The target is XisI protein from Bacteroidota, possibly a single domain of it: METVTEKTSRHQRIIVDYLKERSAIKHANLPDCENMLVADTENHHYQLLTTGWAPDRFIHSITFHLDIAPDGKIWIRANWTDTDIAQKLVERGVAKSDIVLGFYPDYMREESEYAVC

The starting binder is an antibody Fv: VH: DVQLQESGPSLVKPSQTLSLTCSVTGDSVTNIGISWIRKFPGNRLEYMGYVSKKGKTHYNPSLKSRISITRDTSKNQYYLDLNSVTTEDTATYYCANLLGEYWGQGTLVTVSA VL: DIVLTQSPATLSVTPGNSVSLSCRASQSVGQFLHWYQQKSHESPRLLIKFANMRESGIPSRFSGSGSGTDFTLSINSVETEDFGMYFCQQVLQKNQTFGGGTKLEIK

The site has two parts. A largely helical stretch of the target presents Tyr107, Met108, Glu110 and Glu111, chiefly to the VH loops and CDR-L3. Beside it, a mostly loop surface from Asn79 to Asp84 and from Phe103 to Pro105 faces VL. Numbering is sequential along each chain, and residues without a VH or VL label belong to the target. All structures and binding outcomes here come from computation, and none has been measured.

The first candidate, VH Leu98Arg in CDR-H3, is predicted to bind much more weakly than the start. The leucine rests against Tyr107, Met108 and Glu111. Arginine forms salt bridges to both glutamates and a hydrogen bond to the Tyr107 backbone, but gives up the packing on Tyr107 and Met108. Charge pairing apparently cannot replace nonpolar contact here.

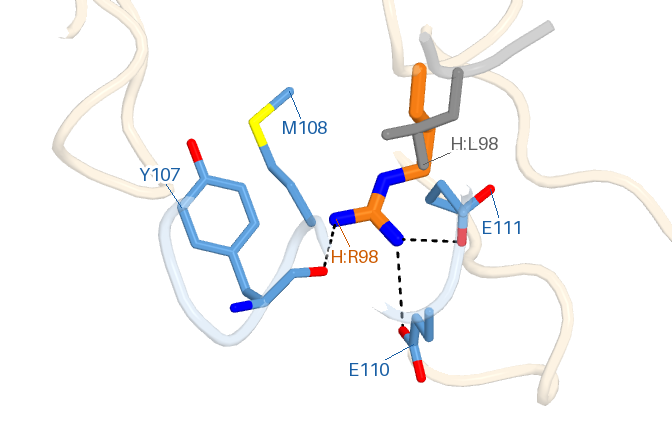
VH Leu98Arg, with the old side chain in gray, the new one in orange, and target residues Tyr107, Met108, Glu110 and Glu111 in blue. Throughout, dashed lines are the polar contacts of just the one model drawn; the text goes by what most predictions agree on, which may be fewer bonds.

With VH Leu98Gln, computed binding goes down. Glutamine is close to leucine in size, yet it keeps only the contact with Glu111. A polar tip, even a neutral one, seems a poor partner for the Tyr107 ring.

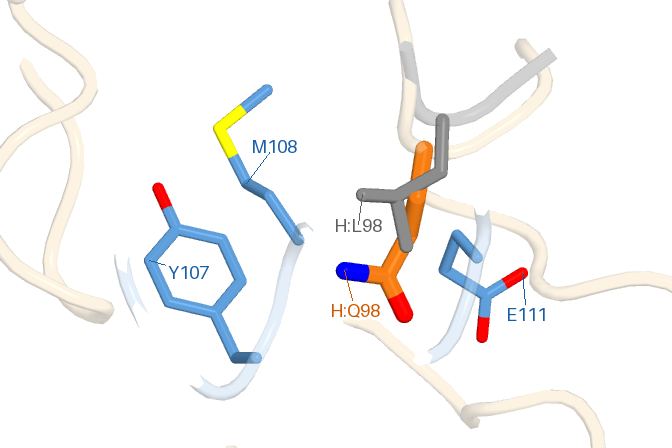
VH Leu98Gln beside target Tyr107, Met108 and Glu111.

VH Lys54Asp, in CDR-H2, is predicted to be harmless, though no gain. The lysine lies against Glu110, and aspartate puts a like charge near that carboxylate. Tolerance of a charge reversal suggests that this pairing contributes little, perhaps because solvent screens it.

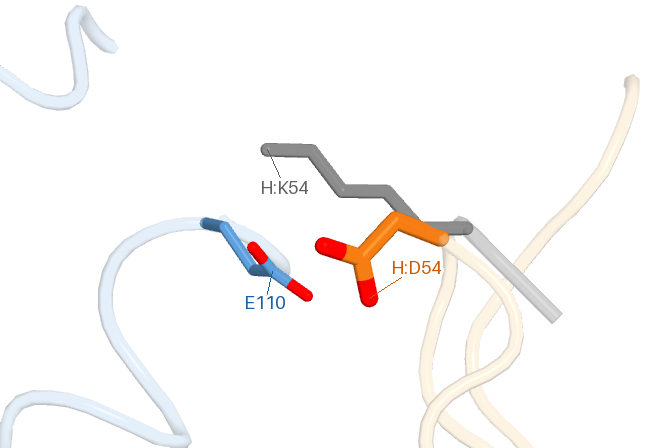
VH Lys54Asp near target Glu110.

In the same loop, VH Ser52Tyr is inferior by the score. Serine only grazes Glu111, whereas tyrosine packs against both Tyr107 and Glu111. However, VH Tyr50 shifts from Tyr107 to Glu111, and VH Leu99 loses its Glu111 contact. The added ring may be crowding neighbors that were already well placed.

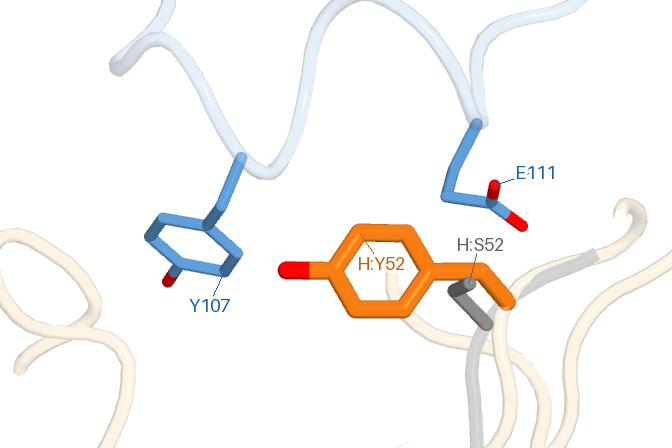
VH Ser52Tyr with target Tyr107 and Glu111.

VL Arg54Ser, in CDR-L2, leaves computed binding about where it was. Arginine engages Asp82 through a salt bridge, packing and a main-chain hydrogen bond, while serine scarcely reaches it. The contacts do not explain why that loss costs so little. The starting design remains the current lead.

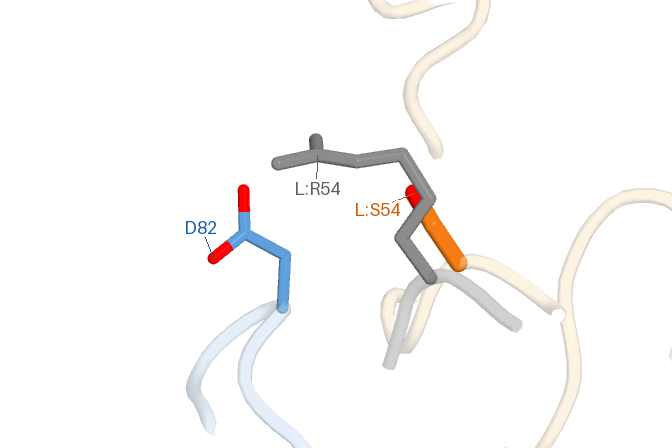
VL Arg54Ser next to target Asp82.

The candidate carrying VL Val29Ile, in CDR-L1, is predicted to bind more tightly and becomes the current lead. Neither side chain makes a lasting contact with the target, so the interface offers no direct explanation. The extra carbon might help support the loop from within.

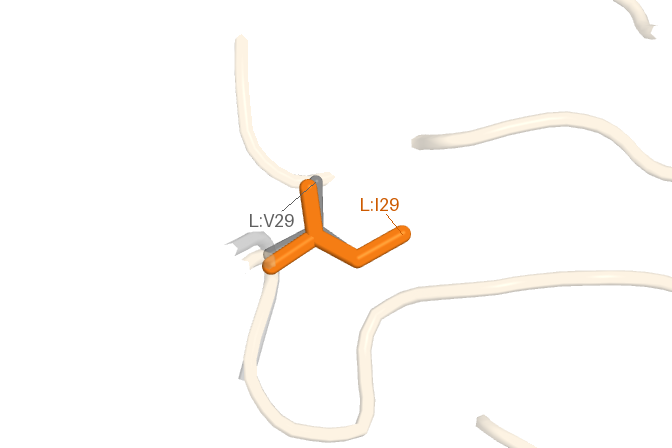
VL Val29Ile, with no target residue near enough to be drawn.

On that background, VH Leu98Ile is computed to be favorable and is carried forward too. Isoleucine keeps the packing against Tyr107 and Glu111 but lets go of Met108. Together with the arginine and glutamine results, this points to aliphatic contact with Tyr107 as the important feature. Why isoleucine surpasses leucine is not evident from the contacts, although its beta branch could restrain the loop.

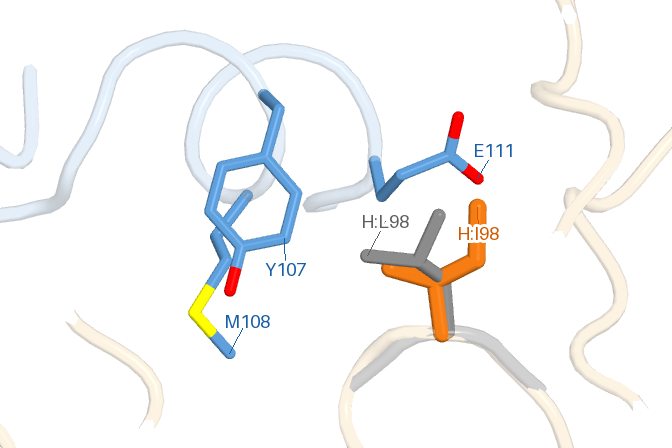
VH Leu98Ile among target Tyr107, Met108 and Glu111.

Computed binding goes down sharply with VH Gly33Asp in CDR-H1. The glycine backbone hydrogen-bonds to Glu111. Aspartate loses that bond and presses its own negative charge against the glutamate, while VH Lys53 and VH Leu99 each lose some packing. Repulsion and crowding probably both contribute.

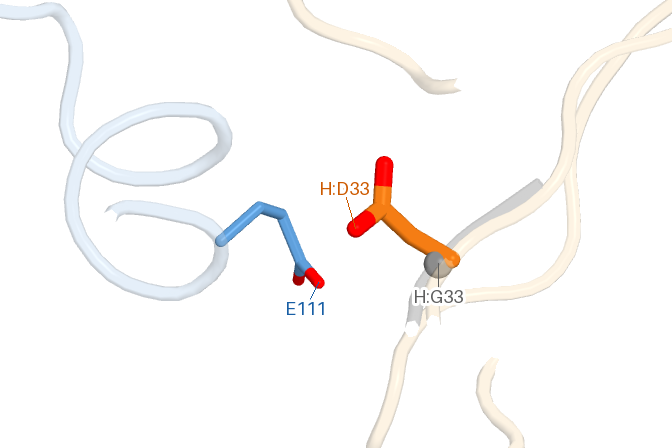
VH Gly33Asp beside target Glu111.

VH Lys53Gln, in CDR-H2, is predicted to be harmful. Lysine lies along Glu110 and Glu111, with its main chain bonded to the latter. Glutamine retains the Glu111 contacts and bonds to the Glu110 backbone, but no longer packs against Glu110. It also removes a positive charge that likely suits this acidic pair.

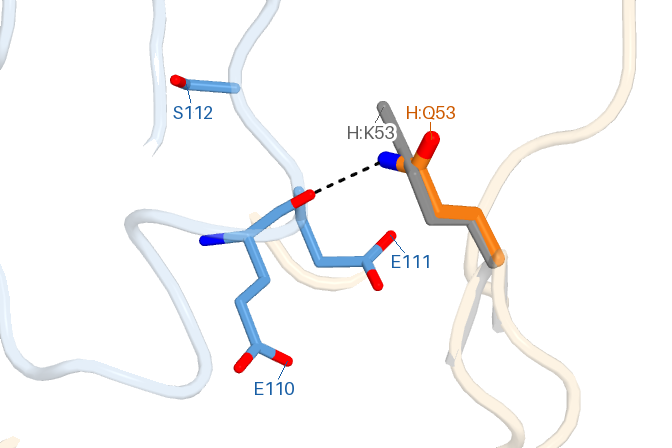
VH Lys53Gln with target Glu110, Glu111 and Ser112.

In CDR-L1, VL Gln31Tyr is inferior to the current lead by the score. Both residues pack against Trp80 and Phe103, but tyrosine trades a hydrogen bond to the Asn79 backbone for one to the Phe103 backbone. VL Asn52 also loses its bonds to the Asn79 and Thr81 backbones, and VL Lys49 its salt bridge to Asp84. The larger side chain appears to unsettle this polar network.

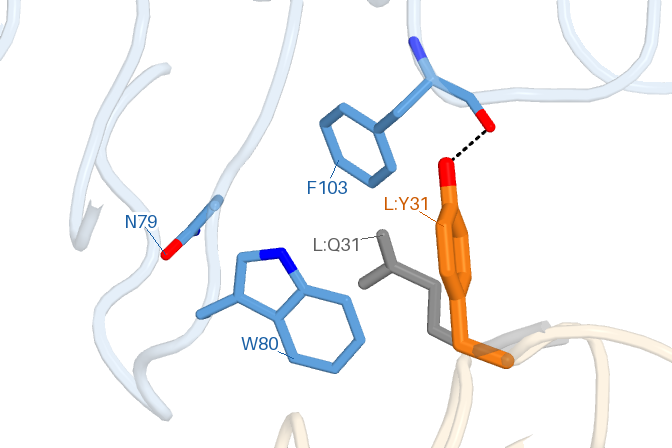
VL Gln31Tyr near target Asn79, Trp80 and Phe103.

One position along, VL Phe32His is computed to be neutral and is not adopted. Histidine preserves the contact with Pro105 and adds a hydrogen bond to the Phe103 backbone. Either flat ring seems adequate against the proline, and the new bond may only repay the cost of burying a polar group.

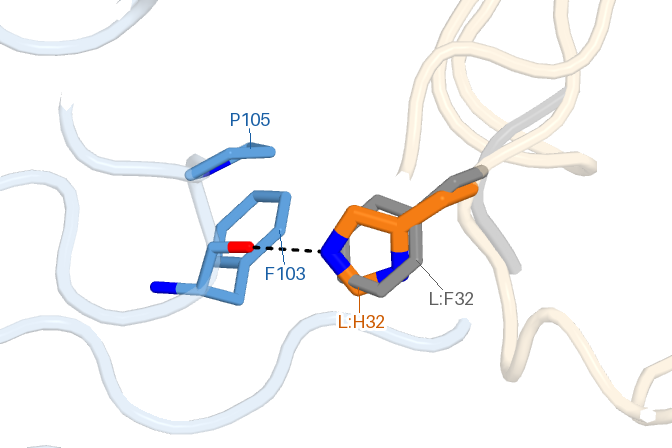
VL Phe32His beside target Phe103 and Pro105.

The framework mutation VL Lys49Gly gives a candidate predicted to bind more weakly. The salt bridge to Asp84 disappears, and VL Gln31 and VL Asn52 both lose their bonds to the Asn79 backbone. The lysine may therefore supply both a complementary charge and support for the surrounding contacts.

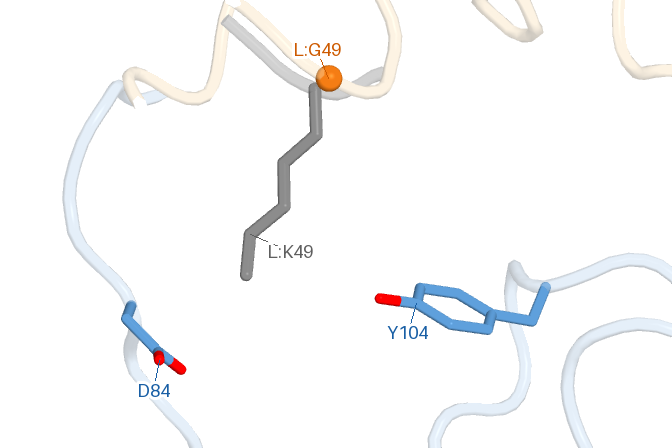
VL Lys49Gly with target Asp84 and Tyr104.

Back in CDR-H3, VH Leu99Val is computed to be unfavorable. Leucine spans Met108, Glu111 and Ser112, whereas valine merely brushes Met108. Both are hydrophobic, so the likely problem is insufficient reach.

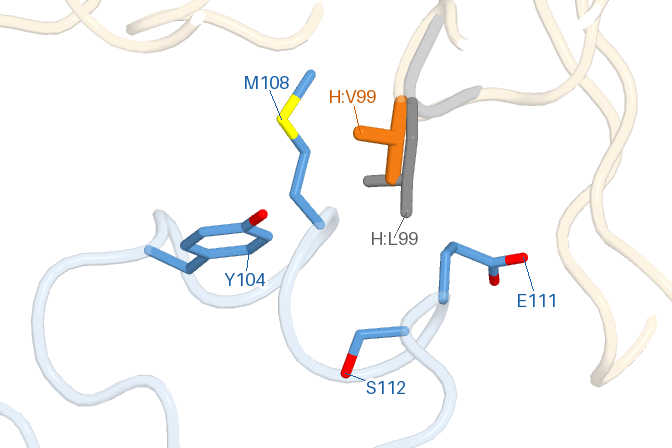
VH Leu99Val among target Tyr104, Met108, Glu111 and Ser112.

With VH Lys53Ala, computed binding goes down. The main-chain bond to Glu111 survives, but the packing against both glutamates is gone. As with glutamine, keeping that bond is not enough, which suggests that lysine's length, its charge or both are useful.

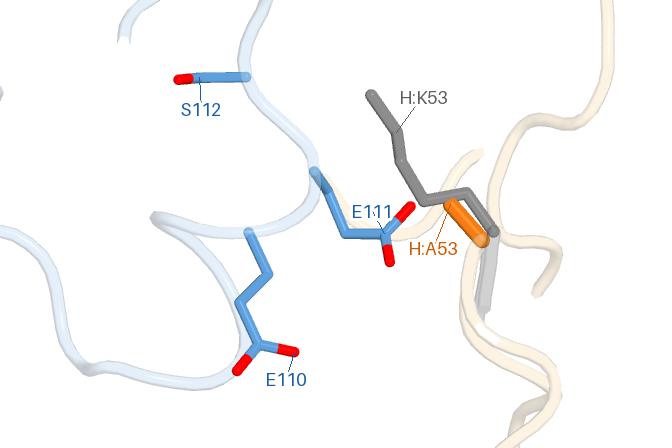
VH Lys53Ala near target Glu110, Glu111 and Ser112.

VL Met53Ile, in CDR-L2, is superior by the score and joins the current lead. Methionine and isoleucine touch the same residues, Asn79, Asp84 and Phe103, so no new partner accounts for the gain. The stiffer, branched side chain may fit more snugly or give up less freedom in the complex.

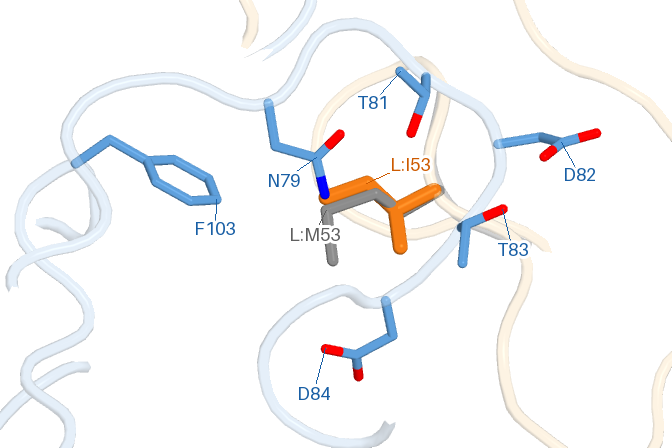
VL Met53Ile with target Asn79, Thr81 through Asp84, and Phe103.

VH Leu99Arg is predicted to be harmful. Arginine still touches Ser112 and forms a hydrogen bond to the Glu111 backbone, but abandons leucine's packing on Met108 and Glu111. VL Gln93 also loses its main-chain bond to Tyr107. Read alongside valine, this suggests that the position needs both reach and a nonpolar end.

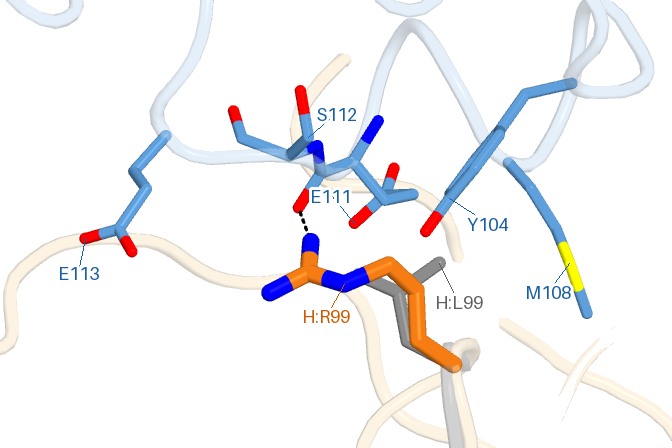
VH Leu99Arg among target Tyr104, Met108, Glu111, Ser112 and Glu113.

The VL Ile53His candidate is predicted to bind far more weakly than the current lead. Histidine keeps the Asn79 contact but loses Asp84 and Phe103. The salt bridge from VL Lys49 to Asp84 also breaks, and VL Phe50 parts from Pro105. A flat, polar ring seems ill suited to a space that methionine and isoleucine can both occupy.

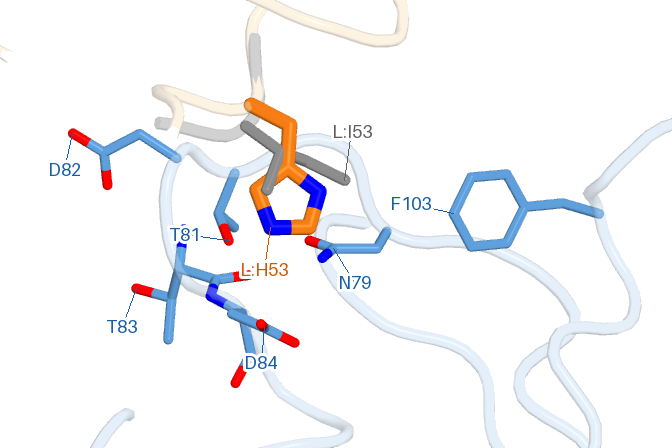
VL Ile53His with target Asn79, Thr81 through Asp84, and Phe103.

The best design overall combines VL Val29Ile, VH Leu98Ile and VL Met53Ile. It is predicted to bind much more tightly than the start, and its interface is modelled with confidence.

Its sequence is: VH: DVQLQESGPSLVKPSQTLSLTCSVTGDSVTNIGISWIRKFPGNRLEYMGYVSKKGKTHYNPSLKSRISITRDTSKNQYYLDLNSVTTEDTATYYCANILGEYWGQGTLVTVSA VL: DIVLTQSPATLSVTPGNSVSLSCRASQSIGQFLHWYQQKSHESPRLLIKFANIRESGIPSRFSGSGSGTDFTLSINSVETEDFGMYFCQQVLQKNQTFGGGTKLEIK

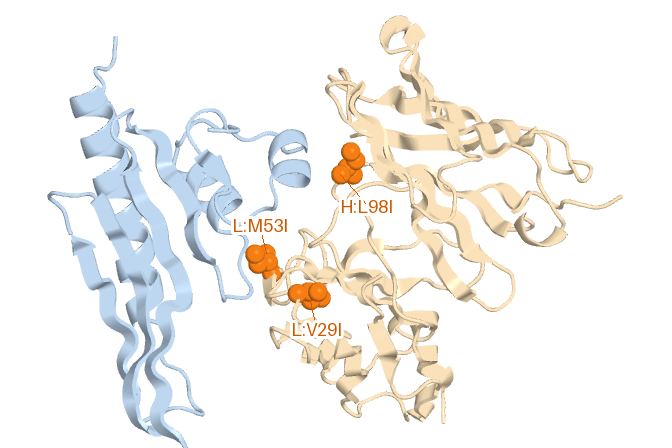
The final complex, with the target in pale blue, the binder in pale orange and the side chains that differ from the start as orange spheres.

On the helical part of this target, the predictions favor aliphatic side chains in CDR-H3 despite the nearby acids: isoleucine at VH 98 against Tyr107, and leucine at VH 99 reaching Met108. Among the residues tried, the glutamates are best met by lysine at VH 53 and glycine at VH 33. VH Tyr50 and CDR-L3 also surround Tyr107 in the model, though neither is tested by mutation.

On the loop surface, the predictions favor isoleucine at VL 53 against Phe103, lysine at VL 49 opposite Asp84, and glutamine at VL 31 by Asn79 and Trp80. Isoleucine is also preferred at VL 29, away from direct contact. VL 32 accepts either ring tried, and VH 54 and VL 54 each tolerate losing their positive charge.

The changes to avoid, by the same predictions, are an acid at VH 33, polar replacements at VH 98, VH 99 or VL 53, a shorter side chain at VH 99, and bulky rings at VH 52 or VL 31. Across these candidates, new hydrogen bonds and salt bridges do not make up for the computed cost of losing well-placed nonpolar packing.